Researcher: The starting design is a nanobody against a DUF4437 domain-containing protein from Bradyrhizobium.

Target, possibly one domain of the protein: MTNTFIRNALVVAATATSLFGAPALASEQTAKLPEATNSLEIPFEDMTFADSGFAAYGPRRHDDHSNRDIMVSDAYGKVASGPHATITKFPKGFKSALHTHTGDYYAVVISGVMANYRPGSEIKHLSAGSYWFQKGGEPHITECFSENCTVVLVQDVAFDAQILSK

Starting nanobody: QVQLVESGGGLVQPGGSLRLSCAASGIILGFGDMGWYRQAPGKQRELVARSTRRGTTNYADSVKGRFTISRDNDKSTVYLQMNSLKPEDTAVYYCNIERADLWEGKDYDSWGQGTQVTVSS

Predicted structure:
Amino acid sequence: MTNTFIRNALVVAATATSLFGAPALASEQTAKLPEATNSLEIPFEDMTFADSGFAAYGPRRHDDHSNRDIMVSDAYGKVASGPHATITKFPKGFKSALHTHTGDYYAVVISGVMANYRPGSEIKHLSAGSYWFQKGGEPHITECFSENCTVVLVQDVAFDAQILSK
Amino acid sequence: QVQLVESGGGLVQPGGSLRLSCAASGIILGFGDMGWYRQAPGKQRELVARSTRRGTTNYADSVKGRFTISRDNDKSTVYLQMNSLKPEDTAVYYCNIERADLWEGKDYDSWGQGTQVTVSS
């Protein structure tokens, strides 16, 4: 606890300043929110959902008469072309195959009970208000344990998915 | 239901240009690998150009430098710009999309009906 602490104080403070003072500027340069033209307010019942095509031909549950596709509504930007936020609906009992995405994303559970996990890890049940972060390139499974699930999903790049080879 | 509709084909002289379009519906286009294939009478369908969902492009050797694939995910459309056309480019051109089905854990193909390209004097 000598001159070494004093000599390194500026380096430590600069590092701490980078963590607390400068990250907002760096975040603005490296992570873009989708551009919006105007303020807007969209009640849930007025949202328009598009079929993602990621589950359009999935197995039909014997007693399920609903659409089996993952449905997407853009809140900011466009889900397929750049930074975006979406409202995403998962059908009854959805459980994905093992897959990856190119980019990181965050999801917050609006309704239902979700899980998002790596094989062999603890499966946490995520009720409304829960969130998860999924690292890009990491194999994972997304699951809806309830009649349906709705999340808000935020991502810095276009959304994609790759099924792992068998 | 995923549907792909090609347009922009026609008759053109050697050395001419055409731009093919493929409009997609029932899918968010950026979730798929897209390609253009062609089939001349009596021949097997062959790959012309492919654009992966990760942005990598690939071309058949016979069209490299003359053809350019592109996509506009916001308009759900994929394009094939064909320059310096030759009689051997005469074929029906098909749009294809391959995408993941996260529920089934496999990829699916969808094909358009095709558009005729004829290159002749």

How does it sit?

Modeller: All the structures and binding outcomes here are computed predictions, not assay results. Numbering runs sequentially along each chain, without an antibody scheme.

In the binder's CDR3, Leu102 lies against target Phe54, His99 and Ala161, while binder Trp103 covers a patch including target Pro59, Pro91 and Phe94. In CDR1, Phe31 meets target Ser52, Phe54, Val79, Ala80 and Phe159. From CDR2, Arg54 hydrogen-bonds to target Thr102 and Gln162.

Researcher: What's the binding outcome of p.Gly30Tyr, in CDR1?

Modeller: A predicted reduction, so the starting design stays. Glycine only grazes target Ala80, and with tyrosine there is no reliable binding pose, so no new contacts explain the loss.

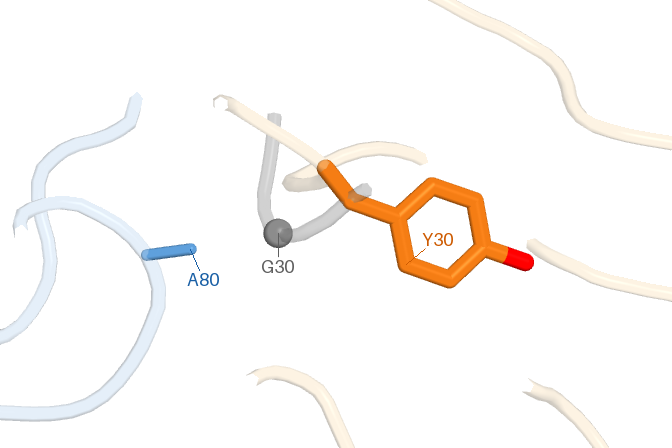
The p.Gly30Tyr edit beside target Ala80, with the old residue gray, the new one orange and the target blue. Throughout, dashed lines are the polar contacts of just the one model drawn; a bond that most other predictions lack is treated as absent in the text.

Researcher: Is p.Ala100Arg, in CDR3, tolerated without loss of affinity?

Modeller: No, predicted affinity falls sharply, and alanine stays. Its methyl group rests against target Phe54 and Ile163, whereas the arginine design cannot be placed with confidence. A long, charged side chain probably fits poorly against these hydrophobic residues.

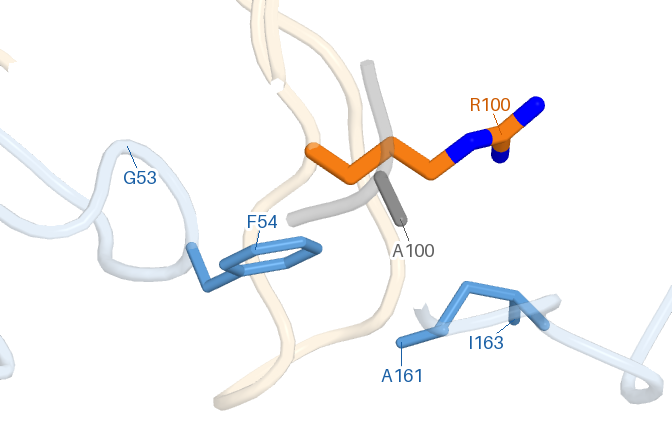
The p.Ala100Arg edit with target Gly53, Phe54, Ala161 and Ile163.

Researcher: I'm thinking about p.Glu104Arg, also in CDR3. Worth it?

Modeller: Probably, yes. A gain in binding is predicted, making this the best design so far. Glutamate only brushes target Tyr57 and Gly58, while arginine lies against Tyr57, plausibly because its flat guanidinium group suits an aromatic ring. Binder Ile28 also gains contact with target Ala50 and a backbone hydrogen bond with Asp51, and binder Arg99 bonds to the backbone of target Ser52.

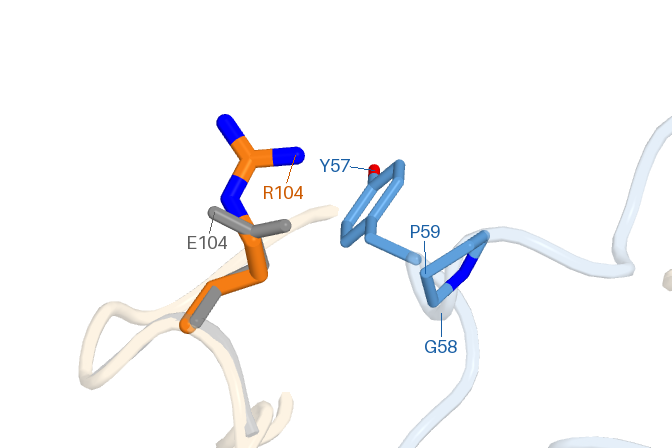
The p.Glu104Arg edit with target Tyr57, Gly58 and Pro59.

Researcher: With Arg104 carried forward, what does p.Asp101Ile in CDR3 do to binding?

Modeller: A large reduction is predicted, so aspartate stays. It touches target Ala55 and Tyr57 and hydrogen-bonds to the backbone of Ala56 and Tyr57. An isoleucine side chain cannot make those bonds, which may be why that design has no dependable pose.

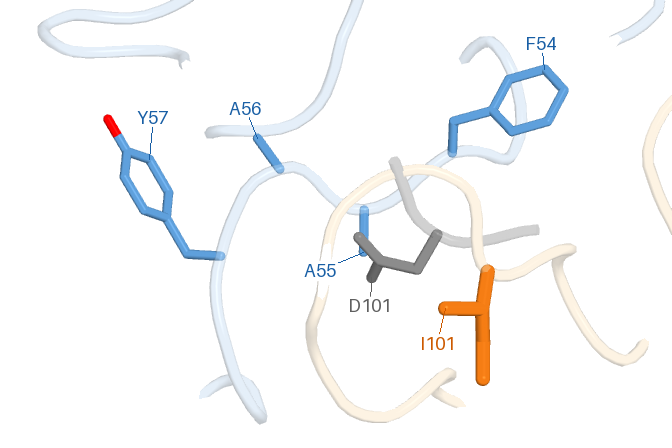
The p.Asp101Ile edit with target Phe54, Ala55, Ala56 and Tyr57.

Researcher: Is p.Gly30Met tolerated in CDR1?

Modeller: Yes, with predicted affinity about unchanged, though the edit is not carried forward. Glycine skims target Ala80, and methionine finds no lasting contact. Binder Ile28 loses its backbone bond with target Asp51, and both it and binder Phe31 lose packing against target Ser52, at no evident cost.

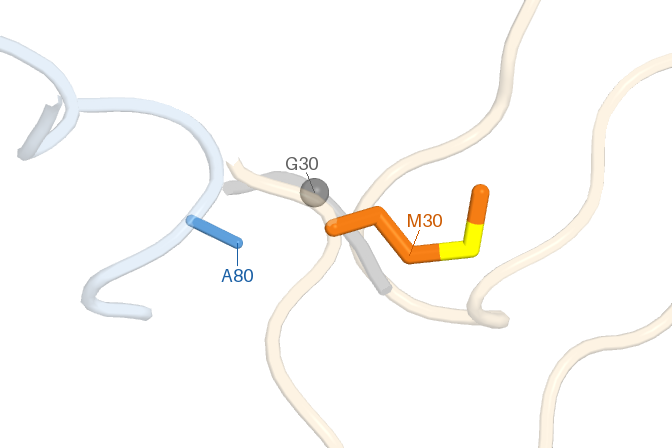
The p.Gly30Met edit beside target Ala80.

Researcher: Would p.Gly105Lys in CDR3 be worth making?

Modeller: Probably not; binding is predicted to fall steeply, so glycine stays. It lies at the edge of contact with target Ala97, Ile163 and Ser165, and the lysine design has no trustworthy placement. The loop may need glycine's small size or its backbone freedom.

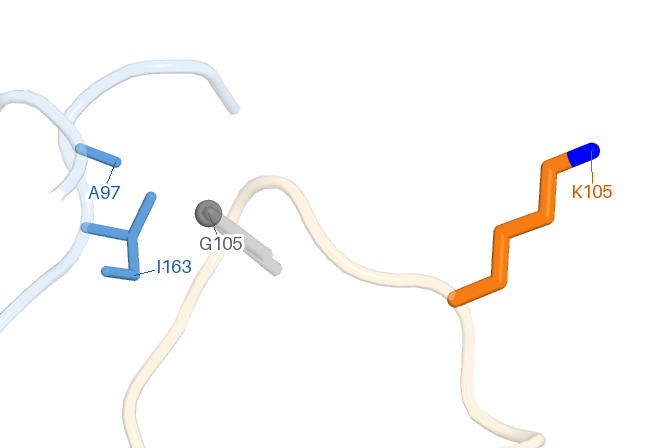
The p.Gly105Lys variant laid onto the earlier design's pose, with target Ala97 and Ile163.

Researcher: What's the binding outcome of p.Ile27Val, in CDR1?

Modeller: A predicted improvement, and Val27 joins Arg104 in the best design so far. Isoleucine hardly reaches target Asp51 and Gly53, while valine, one carbon smaller, settles against Gly53. Binder Ile28 gains a backbone hydrogen bond with target Ser52, suggesting that the loop seats more closely. The gain comes despite binder Arg99 losing its bond to target Ser52 and its packing against Gly53, and binder Tyr108 losing its bond to that glycine.

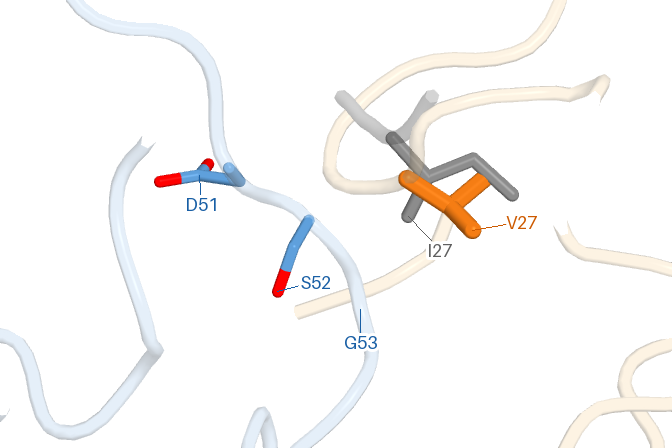
The p.Ile27Val edit with target Asp51, Ser52 and Gly53.

Researcher: Can that design take p.Gly30Ala without losing affinity?

Modeller: No, predicted affinity drops, and glycine stays. Alanine turns a glancing touch on target Ala80 into real packing, so the contacts don't explain the loss. Nor does size alone, since the larger methionine is tolerated in an earlier design.

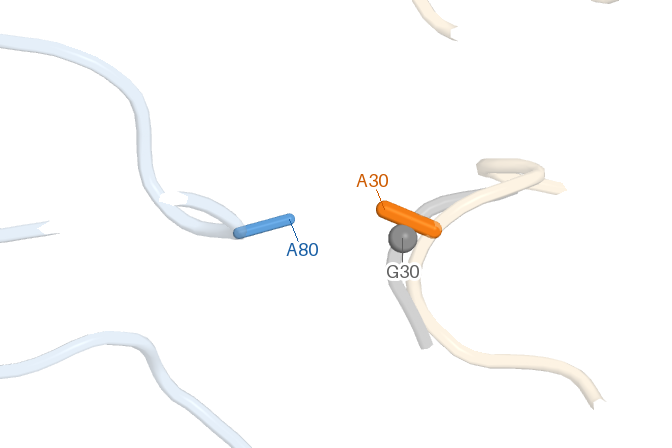
The p.Gly30Ala edit beside target Ala80.

Researcher: I'm considering p.Arg99Ile in CDR3. Worth it?

Modeller: Probably, yes. A large gain in binding is predicted, and this becomes the best design so far. Arginine by now only grazes target Gly53 and Tyr57, whereas isoleucine nestles against Gly53 and Phe54. A branched hydrocarbon likely suits that nonpolar surface better than a flexible, charged chain. Binder Tyr108 regains its bond to the backbone of target Gly53, though binder Leu102 loses contact with target Phe94.

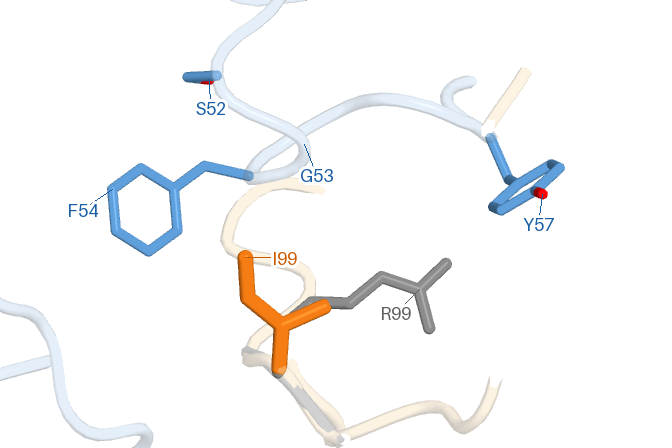
The p.Arg99Ile edit with target Ser52, Gly53, Phe54 and Tyr57.

Researcher: With Val27, Ile99 and Arg104 in place, how does p.Arg53Glu in CDR2 affect binding?

Modeller: A large reduction is predicted, so the edit is dropped. Arginine lightly touches target Ala161. Glutamate hydrogen-bonds to target Gln162 but presses against Asp160, and repulsion between the two negative charges is a likely cause. Some contacts form elsewhere, but binder Val2 loses its backbone bond to target Tyr57, and binder Ile28 loses its hold on target Ser52.

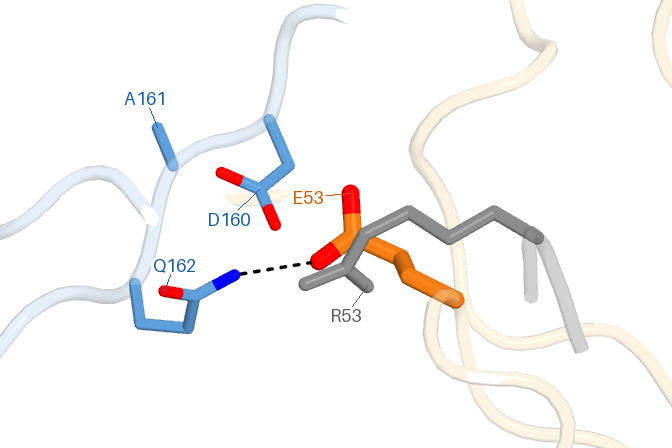
The p.Arg53Glu edit with target Asp160, Ala161 and Gln162.

Researcher: Is p.Ile28Val, in CDR1, tolerated without loss of affinity?

Modeller: No, predicted affinity is much lower, and isoleucine stays. It fits against target Ala50, Ser52 and Val72, with backbone hydrogen bonds to Asp51 and Ser52. Valine keeps only the Ser52 interactions, and binder Val2 loses its bond to target Tyr57. Isoleucine's extra carbon seems to supply the reach this site needs.

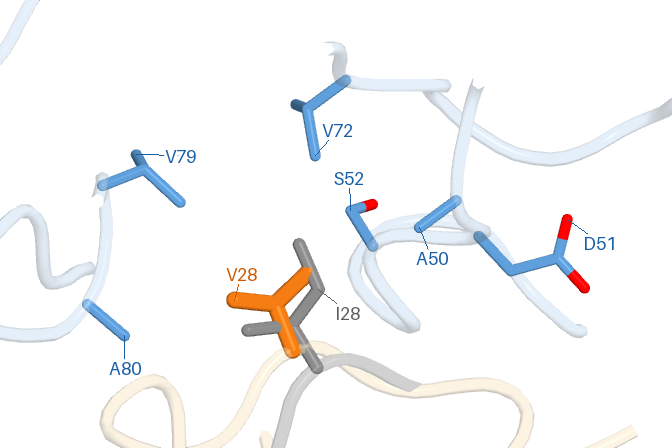
The p.Ile28Val edit with target residues including Ala50, Asp51, Ser52 and Val72.

Researcher: What about p.Val27Ile, restoring the starting residue? Worth it?

Modeller: Probably not; binding is predicted to fall a long way, so valine stays. Isoleucine keeps the contact with target Gly53 and adds Ser52, but the backbone bonds from binder Ile28 to target Ser52 and from binder Val2 to target Tyr57 disappear. The Ser52 bond comes and goes with valine in both directions of this swap, suggesting that the smaller residue helps the backbones pair.

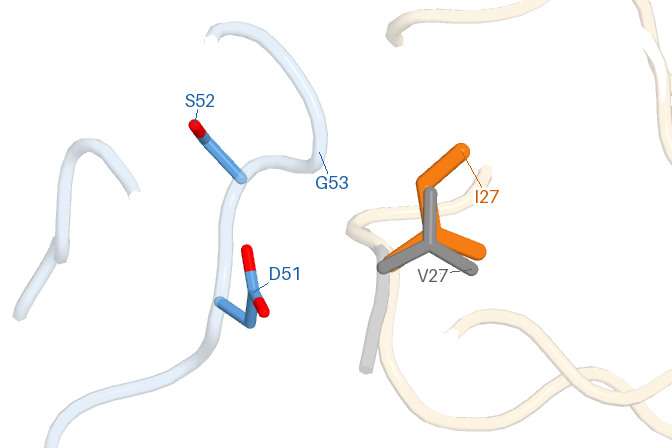
The p.Val27Ile edit with target Asp51, Ser52 and Gly53.

Researcher: What's the binding outcome of p.Gly105Arg, in CDR3?

Modeller: A large predicted reduction, and glycine is kept. It just brushes target Ala97 and Ile163, while arginine, like lysine, leaves the pose uncertain. Both replacements are long and positive, so crowding, charge and lost backbone freedom cannot be told apart.

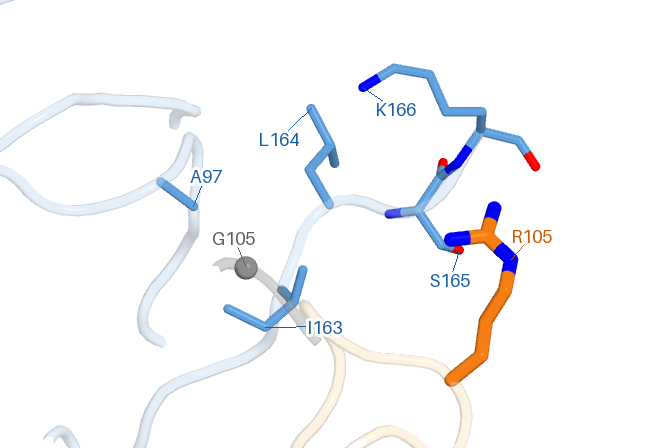
The p.Gly105Arg variant laid onto the earlier design's pose, with target Ala97 and Ile163 through Lys166.

Researcher: Does affinity hold up with p.Arg53Ser in CDR2?

Modeller: Yes, predicted affinity is about the same, and the best design so far keeps arginine. Its faint contact with target Ala161 goes, serine finds no steady partner, and binder Gln1 gains a hydrogen bond to target Tyr57. Arginine thus looks dispensable, which suggests that glutamate's penalty comes from adding negative charge.

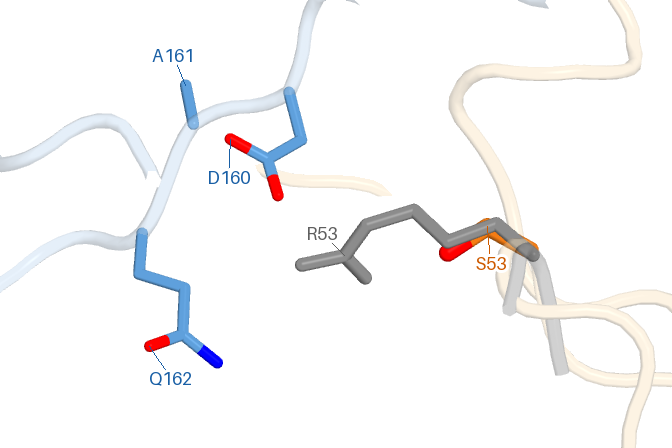
The p.Arg53Ser edit with target Asp160, Ala161 and Gln162.

Researcher: Is p.Leu102Phe in CDR3 worth making?

Modeller: Probably not; much weaker binding is predicted, so leucine stays. Phenylalanine keeps leucine's contacts with target Phe54, His99 and Ala161 and adds Ile70, Phe94, Ser96 and Ile163. However, leucine makes backbone hydrogen bonds with target Phe54 and Ala97, and only the Ala97 bond survives. Binder Trp103 also loses target Pro91, and binder Phe31 loses target Ala80. The ring may push the loop out of position even as it touches more surface.

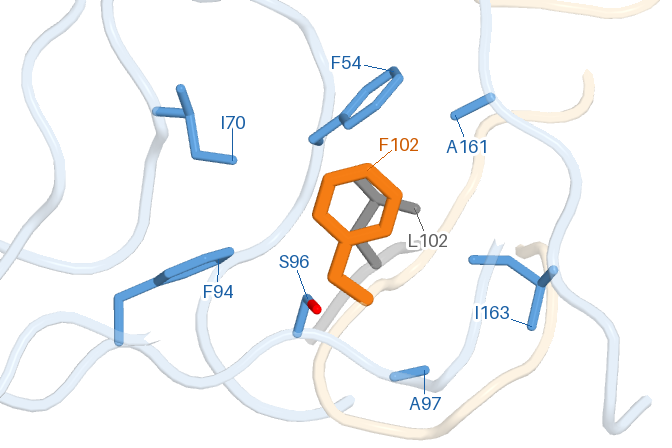
The p.Leu102Phe edit with target residues including Phe54, Ile70, Phe94 and Ala97.

Researcher: What happens to binding with p.Phe31Pro, in CDR1?

Modeller: A large reduction is predicted, and phenylalanine stays. It spans target Ser52, Phe54, Val79, Ala80 and Phe159, whereas proline meets Ala158 and Asp160 instead. Binder Ile28 also lets go of target Ser52. Removing the ring from a largely hydrophobic patch is the likely cost, and proline may distort the loop too.

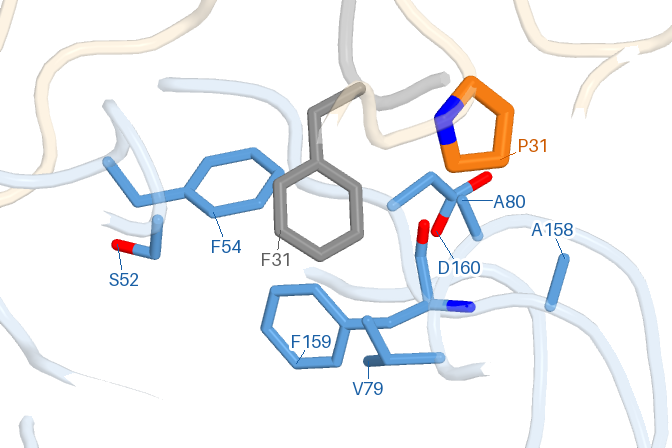
The p.Phe31Pro edit with target residues including Phe54, Val79, Ala158, Phe159 and Asp160.

Researcher: Is p.Asp107Ser, in CDR3, tolerated without loss of affinity?

Modeller: No, a large loss is predicted, so aspartate stays. It scarcely touches target Ile163 and serine makes no stable contact, so direct contacts explain little. Elsewhere, some contacts form, but binder Val27 loses target Gly53, and binder Val2 and Ile28 lose backbone bonds to target Tyr57 and Asp51, respectively. Aspartate may help shape CDR3 and so affect how the whole binder sits.

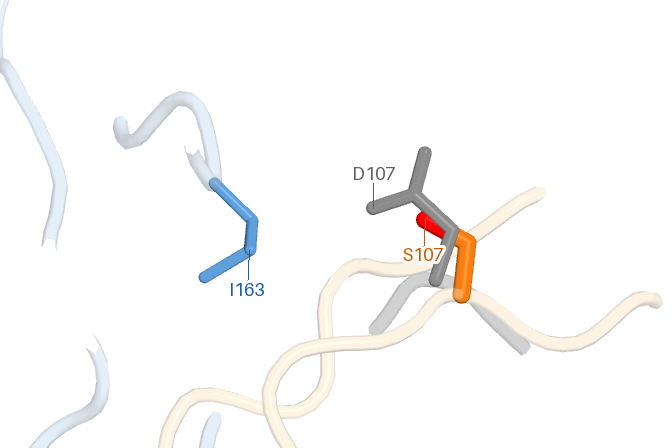
The p.Asp107Ser edit beside target Ile163.

Researcher: Which design is best overall?

Modeller: The one carrying p.Ile27Val, p.Arg99Ile and p.Glu104Arg. It is predicted to bind far better than the start, with a confidently modelled interface on a site made almost entirely of target loops.

Final sequence: QVQLVESGGGLVQPGGSLRLSCAASGVILGFGDMGWYRQAPGKQRELVARSTRRGTTNYADSVKGRFTISRDNDKSTVYLQMNSLKPEDTAVYYCNIEIADLWRGKDYDSWGQGTQVTVSS

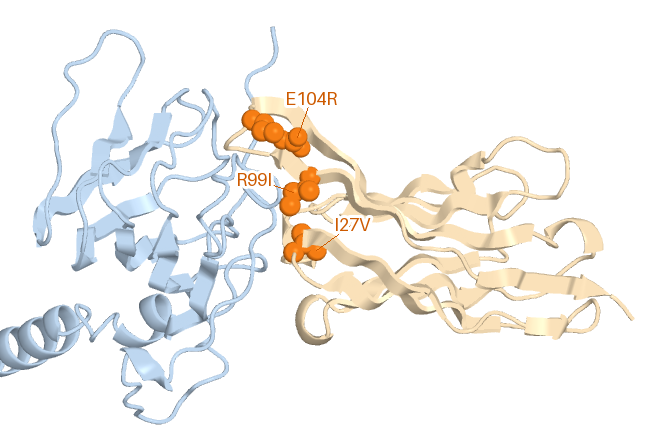
The whole final complex, with the target pale blue, the binder pale orange and the side chains from p.Ile27Val, p.Arg99Ile and p.Glu104Arg as orange spheres.

Researcher: What does this target want from a binder?

Modeller: The predictions favor closely fitted hydrophobic side chains around target Phe54: the binder's aromatic Phe31, branched Ile99, small Ala100 and aliphatic Leu102. Binder Trp103 and Tyr108 add aromatic packing near target Pro59 and Tyr57, and binder Arg54 bonds to target Thr102, though no edit tests these three.

They also favor side chains that preserve backbone pairing, from binder Ile28 to target Asp51 and Ser52, and from binder Leu102 to target Phe54 and Ala97. A single carbon matters, with valine preferred at binder position 27 and isoleucine at 28. Elsewhere on the binder, they favor arginine over glutamate at 104, keeping aspartate at 101 and 107, and keeping glycine at 105. No replacement tried improves on binder Gly30.

They argue against negative charge at binder position 53, beside target Asp160, long positive side chains at binder positions 100 and 105, proline at 31 and phenylalanine at 102. Touching more of this target does not by itself improve predicted binding, particularly when backbone hydrogen bonds are lost in exchange.